A minibinder against a Puccinia graminis superoxide dismutase domain protein

The site posed a problem of mixed chemistry. Phenylalanine, leucine and valine side chains lay among charged residues and open backbone, spread over loops, strands and a short helix. A binder had to cover the greasy groups without stranding the polar ones away from water. The target was a superoxide dismutase copper/zinc binding domain-containing protein from Puccinia graminis f. sp. tritici, and the binder was a three-helix design of 63 residues. All structures and changes in binding were computed, and none was measured.

Target sequence: MNLRIPNSANFMGLLLFGIAFVPDILRAQPPLPPTKPPGRPPTRFPCTEASVLINGLQGITGTAFFKPNVGRNRGIDFKISLNGLQRVENHKYHVHEFALTPGGGCKSAGKNFNPTKKPIPCPANSPQSACAIGDLSAKGGSLKPATAGATVGTEYLDTVLKFSDIQGRSLVIHDQGGDYIACGENSFKLT

Starting binder: DDELDALIDQFDSLQSAKNLVRELIRDYAREYAAAPDDPGTRAEAARKIEQLRELLRLIEEKQ

Predicted structure:
Amino acid sequence: MNLRIPNSANFMGLLLFGIAFVPDILRAQPPLPPTKPPGRPPTRFPCTEASVLINGLQGITGTAFFKPNVGRNRGIDFKISLNGLQRVENHKYHVHEFALTPGGGCKSAGKNFNPTKKPIPCPANSPQSACAIGDLSAKGGSLKPATAGATVGTEYLDTVLKFSDIQGRSLVIHDQGGDYIACGENSFKLT
Amino acid sequence: DDELDALIDQFDSLQSAKNLVRELIRDYAREYAAAPDDPGTRAEAARKIEQLRELLRLIEEKQ
Repeated sequence: MNLRIPNSANFMGLLLFGIAFVPDILRAQPPLPPTKPPGRPPTRFPCTEASVLINGLQGITGTAFFKPNVGRNRGIDFKISLNGLQRVENHKYHVHEFALTPGGGCKSAGKNFNPTKKPIPCPANSPQSACAIGDLSAKGGSLKPATAGATVGTEYLDTVLKFSDIQGRSLVIHDQGGDYIACGENSFKLT
Repeated sequence: DDELDALIDQFDSLQSAKNLVRELIRDYAREYAAAPDDPGTRAEAARKIEQLRELLRLIEEKQ
């Protein structure tokens, strides 16, 4: 049976060799799948959104979502949920300047994203336009678990934040003292 | 059309919207390439790439 690979060791070595010796090809843009012939138009408008997997100190976990709001209320529907917040206190959360670096922890996110140089936080009852663009908790409310470790979350419509503001950046959760206790990168997807 | 305008409003320019769409195409192409033995994952990635190509075309028509 000549279909059995006569070069199984050399073939395996060749495959591994080829992959290992062409790292720049592995970094190049992957080939696109074949385009379908024009047939029928898509039945739905494609939508993009961003999500965040949140991880932090002492087992803090969570998720956040940035979804475009279509129709009259243009903006971003923001939703966040956190588990494992051990302190029964208000927690703030912001978009920070940078993506996270491997091994750099949440501090690698850098400073709050505040290109308009607004106060952080903006005064109570301020319109969202008076708040720093990245100051989500000033716009949507801080998070206080009902008891230590209890799940807490919120959602609000953000009318000043854009996808351009979150792309390539990160979300950071702070304790009441301002320490970086949890974070995640903003990751876009088609829905 | 309202949906397209709502998405475009999330960007500083049409060029930045196109750049994100192209970035997503690359991401799904990587997913496609990384799953040679998973036809379900490949079919879903290919479908998403096709939708993103159409979105890119629609954005280009706004110019």

Each variant was made from the best design so far, called the baseline, and compared with it. Edited residues always belong to the binder.

Variant 1. The edits were glutamate in place of Gln15 and glutamine in place of Glu23, both in helix 2. Gln15 had no lasting contact with the target, while Glu23 hydrogen-bonded to target Gln167. The predicted outcome was a gain of affinity. Neither new residue held a contact, so the contacts did not explain the gain, though the bond to Gln167 appeared dispensable. Both edits entered the baseline.

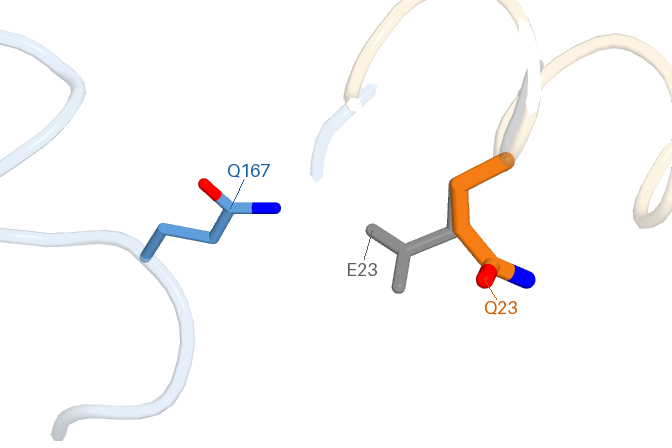
Glutamine in place of Glu23 near target Gln167, with the old side chain gray, the new one orange and target residues blue. These views use one predicted model apiece and draw its polar contacts as dashes; the text follows the consensus of the predictions, so the two can differ.

Variant 2. Helix 2 received asparagine in place of Leu24 and phenylalanine in place of Tyr32. The leucine had rested against target Phe188, and the tyrosine against target Pro33. Modelled binding fell far short of the baseline. No reliable bound arrangement emerged. A short polar amide probably made a poor partner for an aromatic ring, but the two edits could not be separated.

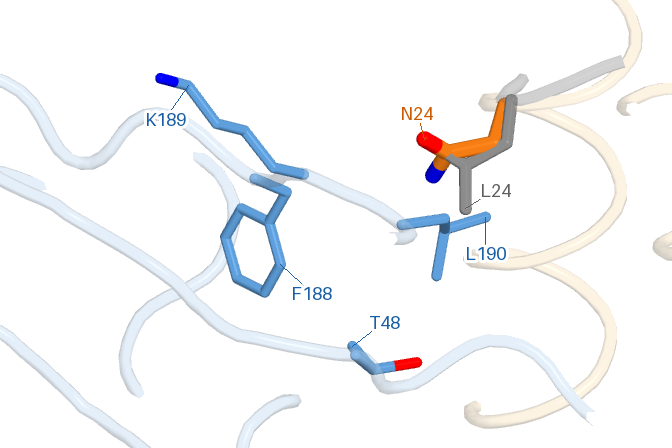
Asparagine in place of Leu24, with target Thr48, Phe188, Lys189 and Leu190.

Variant 3. The sole edit was alanine in place of Leu20, another helix 2 residue lying against target Phe188. By the model's reckoning, this was a far weaker binder than the baseline. It could not be placed on the target with confidence. A lone methyl group presumably could not reach the ring, leaving a gap in the nonpolar interface.

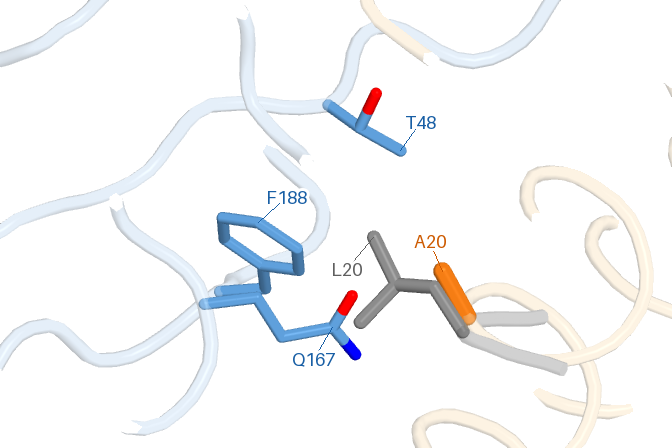
Alanine in place of Leu20, with target Thr48, Gln167 and Phe188.

Variant 4. This variant carried arginine in place of Leu4, alanine in place of Asp12 and isoleucine in place of Arg26. Leu4 in helix 1 had covered target Phe45, Asp12 in the following loop had grazed target Lys162 and Ser164, and Arg26 in helix 2 had leaned on target Gln29. A large loss of affinity was predicted. The binding geometry became uncertain. Putting a charge against Phe45 was one plausible cause, although any of the edits could have contributed.

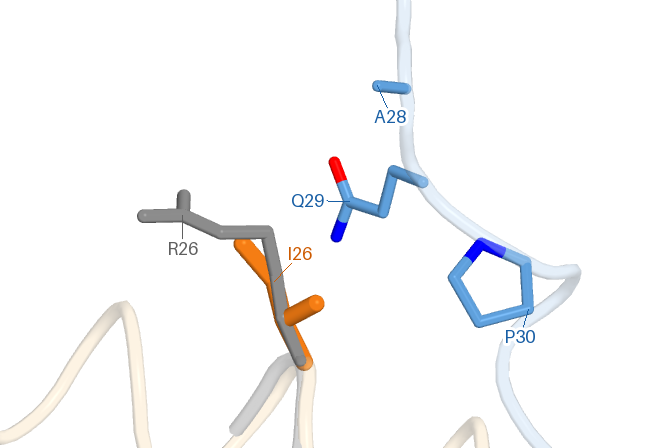
Isoleucine in place of Arg26, laid onto the earlier pose, with target Ala28, Gln29 and Pro30.

Variant 5. The edits were aspartate in place of Glu3, serine in place of Asp5 and asparagine in place of Gln51. In helix 1, Glu3 had lain across target Phe45 and Val70, and Asp5 had brushed target Arg74. Gln51 in helix 3 had met target Leu190. The variant underperformed the baseline in predicted binding. Asp3 kept Phe45 but lost Val70, Ser5 still brushed Arg74, and Asn51 only skimmed target Pro42, Pro46 and Leu190. Binder Leu24 gained target Thr48, while binder Lys48 lost its hydrogen bond to the Leu190 backbone. Shorter side chains seemed to have loosened the fit.

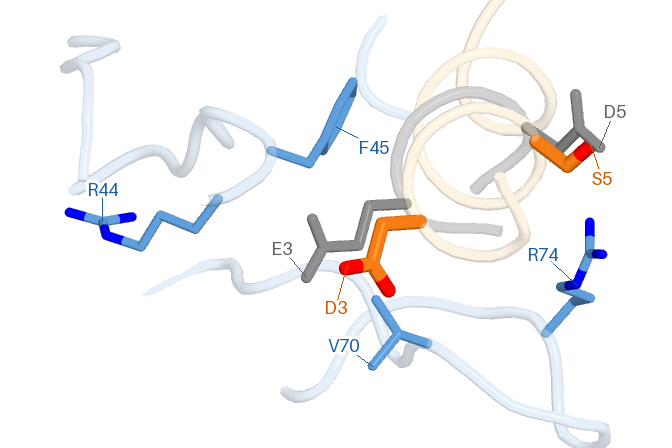
Aspartate in place of Glu3 and serine in place of Asp5, with target Arg44, Phe45, Val70 and Arg74.

Variant 6. Helix 1 took aspartate in place of Leu7, and helix 3 took leucine in place of Arg53. Leu7 had sat against target Phe163, and Arg53 had hydrogen-bonded to target Thr35. The model rated this a much weaker binder than the baseline. It gave no trustworthy complex. Burying a carboxylate beside Phe163 would be costly, but the removal of arginine's hydrogen-bond donors might also have mattered.

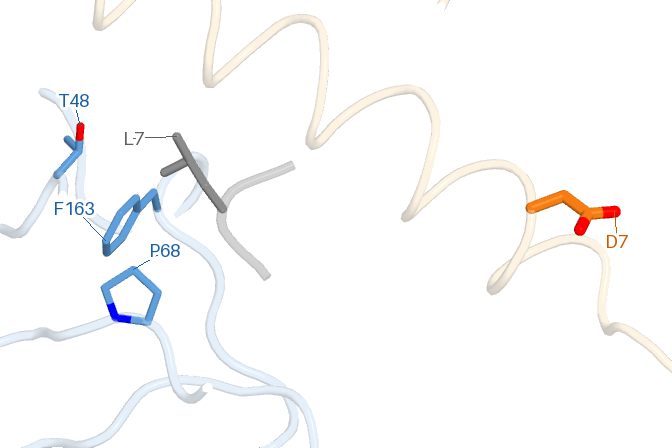
Aspartate in place of Leu7, laid onto the earlier pose, with target Thr48, Pro68 and Phe163.

Variant 7. The edits were serine in place of Asp1, proline in place of Asp12 and glutamate in place of Arg30. Asp1 had no regular partner, Asp12 had grazed target Lys162 and Ser164, and Arg30 in helix 2 had just reached target Pro30. The prediction was a gain of affinity. Ser1 now brushed target Phe45, Pro12 grazed Ser164, and Glu30 settled against Pro30. Binder Asp9 gained a backbone hydrogen bond with Lys162, and binder Gln10 gained a bond to the backbone of target Phe163. Proline may have steadied the neighbouring loop, though its effect was not isolated. All three edits were carried forward.

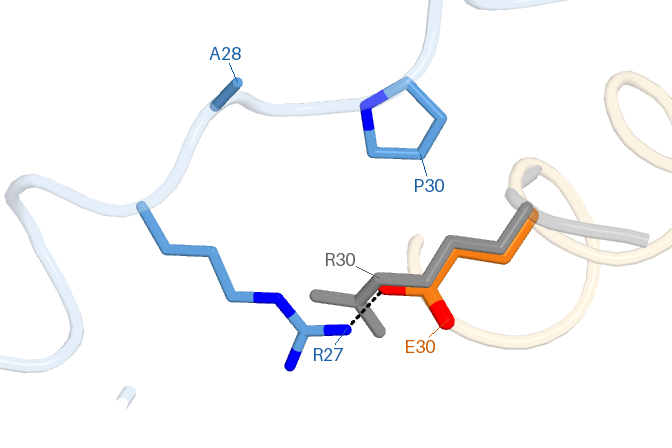
Glutamate in place of Arg30, with target Arg27, Ala28 and Pro30.

Variant 8. Helix 2 received glutamine in place of Leu24, leucine in place of Ala29 and asparagine in place of Tyr32. The old residues had respectively covered target Phe188, skimmed target Pro30 to Leu32, and rested on target Pro33. Computed binding was far below the baseline. The binder shifted. Gln24 lay against target Phe188 and Lys189 and bonded to the Leu190 backbone, while Leu29 and Asn32 held no contact. Binder Leu58 reached target Phe45, but Gln10 and Tyr28 lost their bonds to the backbone of target Gly75 and Leu190, and Glu30 left Pro30. The new contacts apparently did not repay those lost.

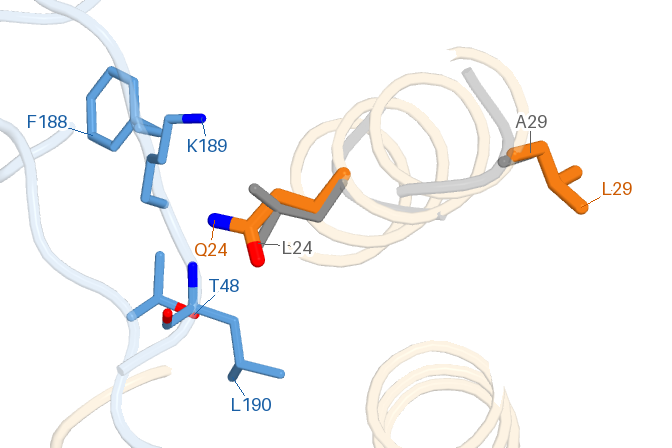
Glutamine in place of Leu24 and leucine in place of Ala29, with the old binder laid onto the new pose, near target Thr48, Phe188, Lys189 and Leu190.

Variant 9. This variant had lysine in place of Glu3, valine in place of Leu4 and proline in place of Phe11. Glu3 and Leu4 had shared target Phe45, Glu3 also touching target Val70, and Phe11 in the loop had met target Phe163. By the model's estimate, it bound much more weakly than the baseline. No dependable pose was found. A reversed charge, a shorter side chain and a missing aromatic ring were each possible causes.

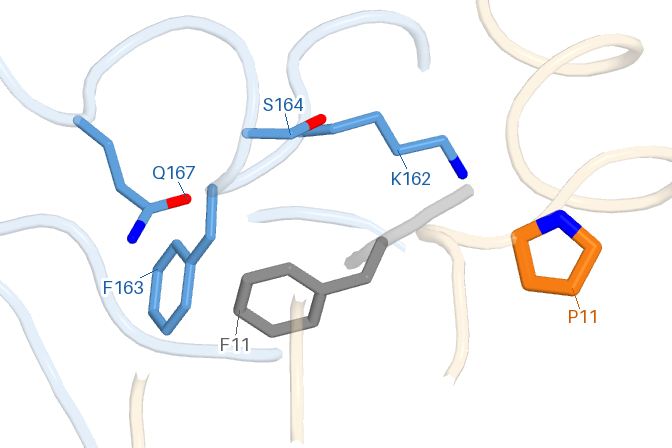
Proline in place of Phe11, laid onto the earlier pose, with target Lys162, Phe163, Ser164 and Gln167.

Variant 10. The edits were histidine in place of Pro12, serine in place of Leu20 and tryptophan in place of Tyr32. Their predecessors had respectively grazed target Ser164, covered target Phe188 and lain on target Pro33. The predicted outcome was a large loss of affinity. The model could not settle on a complex. Small, polar Ser20 was the likeliest cause, since alanine there had been enough to produce a similar loss.

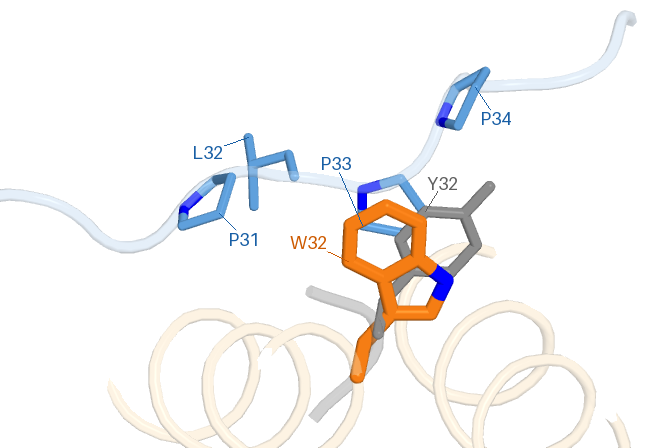
Tryptophan in place of Tyr32, with target Pro31, Leu32, Pro33 and Pro34.

Variant 11. The only edit was methionine in place of Gln10, at the end of helix 1. Gln10 had nestled against target Ile76 and Phe163, bonding through its side chain to the backbone of Gly75 and Phe163, and through its main chain to Phe163 and Ser164. Predicted binding trailed the baseline. Met10 touched target Pro68, Gly75, Ile76 and Phe163, and binder Leu20 gained target Gln167, but of the bonds at position 10 only the main-chain one to Phe163 survived. Wider packing seemed a poor exchange for an amide that satisfied the target's backbone.

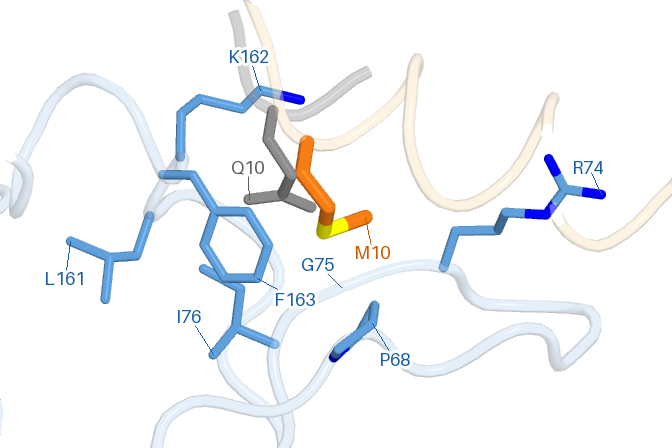
Methionine in place of Gln10, with target Pro68, Gly75, Ile76 and Phe163 among the residues drawn.

Variant 12. The loop received tyrosine in place of Phe11, whose ring had lain against target Phe163. The model judged this a far weaker binder than the baseline. Its position on the target was no longer well defined. The edit added only a hydroxyl, which suggested that the ring's tip had either no spare room or no partner for a polar group.

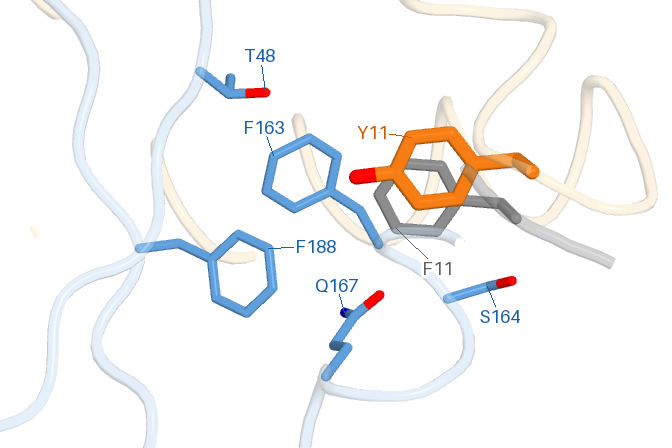
Tyrosine in place of Phe11, with target Thr48, Phe163, Ser164, Gln167 and Phe188.

Variant 13. The edit was asparagine in place of Glu3, which had spanned target Phe45 and Val70. Affinity was predicted to drop sharply. No convincing complex remained. Asparagine lacks both glutamate's reach and its charge, whereas aspartate had kept the charge and a defined pose in variant 5. Both properties may therefore have mattered, although Glu3 had shown no salt bridge that would explain a role for charge.

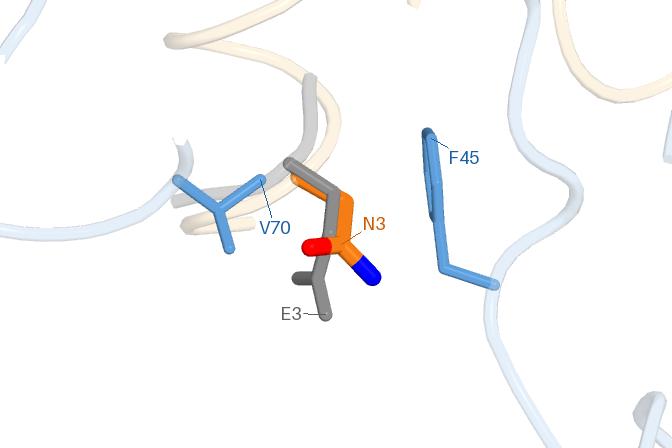
Asparagine in place of Glu3, laid onto the earlier pose, with target Phe45 and Val70.

Variant 14. This variant combined glutamate in place of Leu4 with valine in place of Leu24. The leucines had covered target Phe45 and Phe188, respectively. Its modelled binding greatly underperformed the baseline. The docking was unreliable. Glutamate brought charge to a nonpolar contact, and valine is shorter and less suited to a helix than leucine, so either could have been responsible.

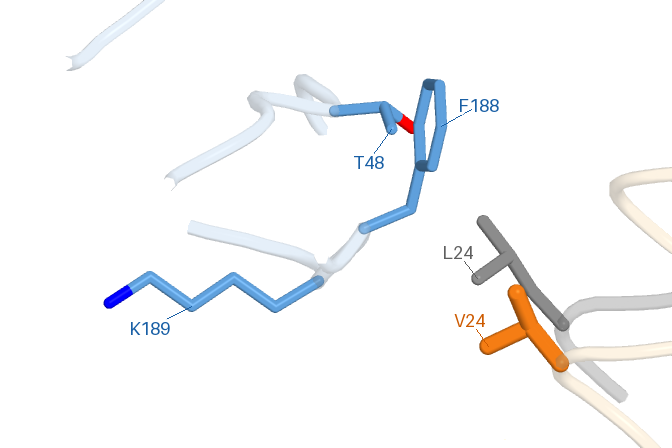
Valine in place of Leu24, with target Thr48, Phe188 and Lys189.

Variant 15. The edits were histidine in place of Tyr32, which had touched target Pro33, and isoleucine in place of Lys48, which had lain along target Leu190 from helix 3. By the model's reckoning, the variant was much weaker than the baseline. It had no credible bound position. Isoleucine could not supply the bond that lysine had at times made to the Leu190 backbone, but histidine's share in the loss was unknown.

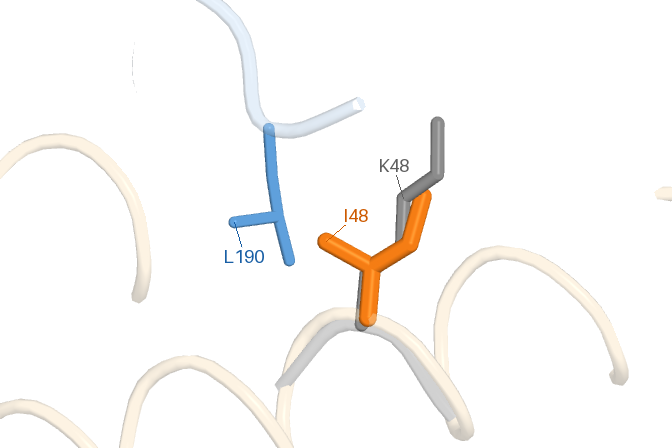
Isoleucine in place of Lys48, laid onto the earlier pose, with target Leu190.

Variant 16. The single edit was phenylalanine in place of Leu20, which had rested on target Phe188. The predicted outcome was a gain of affinity. Phe20 kept Phe188 and also reached target Thr48, Phe163 and Gln167, while binder Glu30 let go of target Pro30. The larger ring probably filled the space between the target's two phenylalanines, consistent with the losses seen with alanine and serine. The edit joined the baseline.

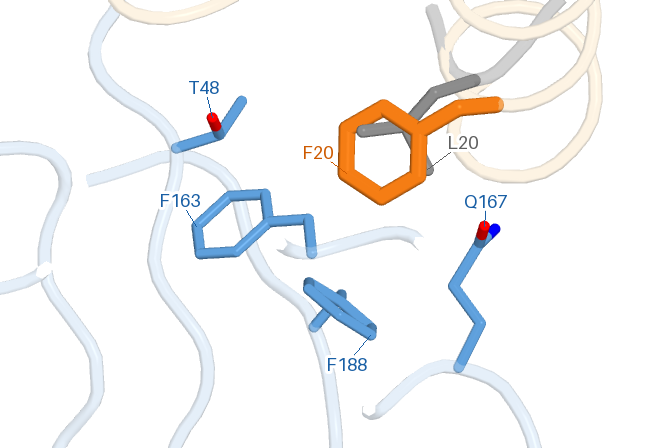
Phenylalanine in place of Leu20, with target Thr48, Phe163, Gln167 and Phe188.

Variant 17. Helix 2 took serine in place of Glu30 and methionine in place of Tyr32, neither of which now had a persistent target contact. Predicted binding roughly paralleled the baseline. The pose shifted, and neither new residue found a steady partner. This end of the helix appeared to contribute little in this background. The edits were not kept.

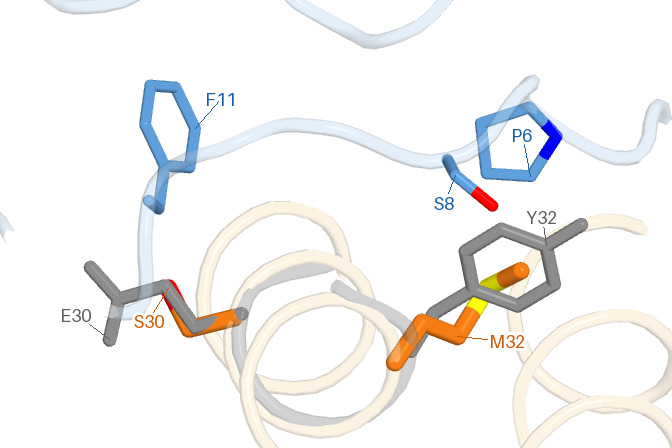
Methionine in place of Tyr32 and serine in place of Glu30, with the old binder laid onto the new pose, and target Pro6, Ser8 and Phe11.

Variant 18. The edit was glutamine in place of Leu55, which had lain against target Phe45 and Pro46 from helix 3. The model found this about as good a binder as the baseline. Gln55 hydrogen-bonded to the Pro46 backbone, and binder Ser1 and Glu3 gained target Phe45 and Cys47, respectively. Binder Leu4, Ala6 and Phe20 lost target Phe45, Arg74 and Phe163, in that order. The gains and losses seemed to cancel, and Leu55 was retained.

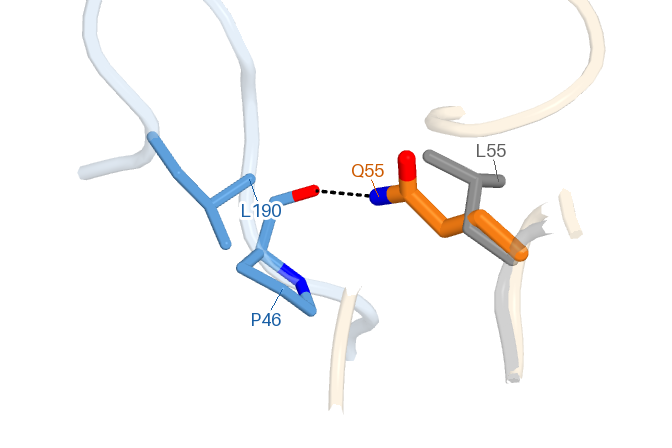
Glutamine in place of Leu55, with the old binder laid onto the new pose, near target Pro46 and Leu190.

The best design overall was variant 16, which carried Ser1, Pro12, Glu15, Phe20, Gln23 and Glu30. It had a confidently modelled interface and was predicted to bind far better than the starting design.

Final binder: SDELDALIDQFPSLESAKNFVRQLIRDYAEEYAAAPDDPGTRAEAARKIEQLRELLRLIEEKQ

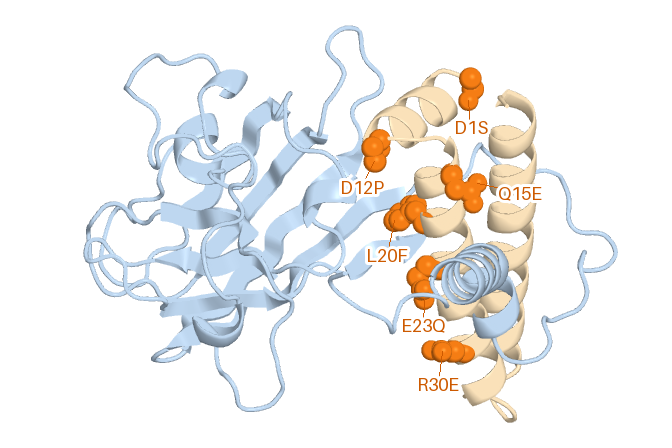
The final complex, with the target pale blue, the binder pale orange and side chains that differ from the start shown as orange spheres.

The predictions favored close nonpolar cover for the target's Phe163 and Phe188. Binder position 20 did best with phenylalanine, which reached both, and position 11 preferred phenylalanine to tyrosine. Leucines at 4, 7 and 24 covered target Phe45, Phe163 and Phe188, although their importance was inferred only from combined edits. Glutamate was favored at position 3, across target Phe45 and Val70.

Polar groups were favored where they met a partner. Binder Gln10 bonded to the target backbone at Phe163 and Ser164, and Asp9 formed a salt bridge with target Arg74. Binder Tyr28 and Lys48 bonded to the backbone of target Leu190, with Gln51 and Leu52 packed around that residue. Position 55 accepted leucine or glutamine, and positions 30 and 32 tolerated change once they were out of contact. The models argued against a small residue at 20, a hydroxyl on the ring at 11, asparagine at 3 and loss of the amide at 10, and less directly against charged or shorter replacements for the leucines at 4, 7 and 24.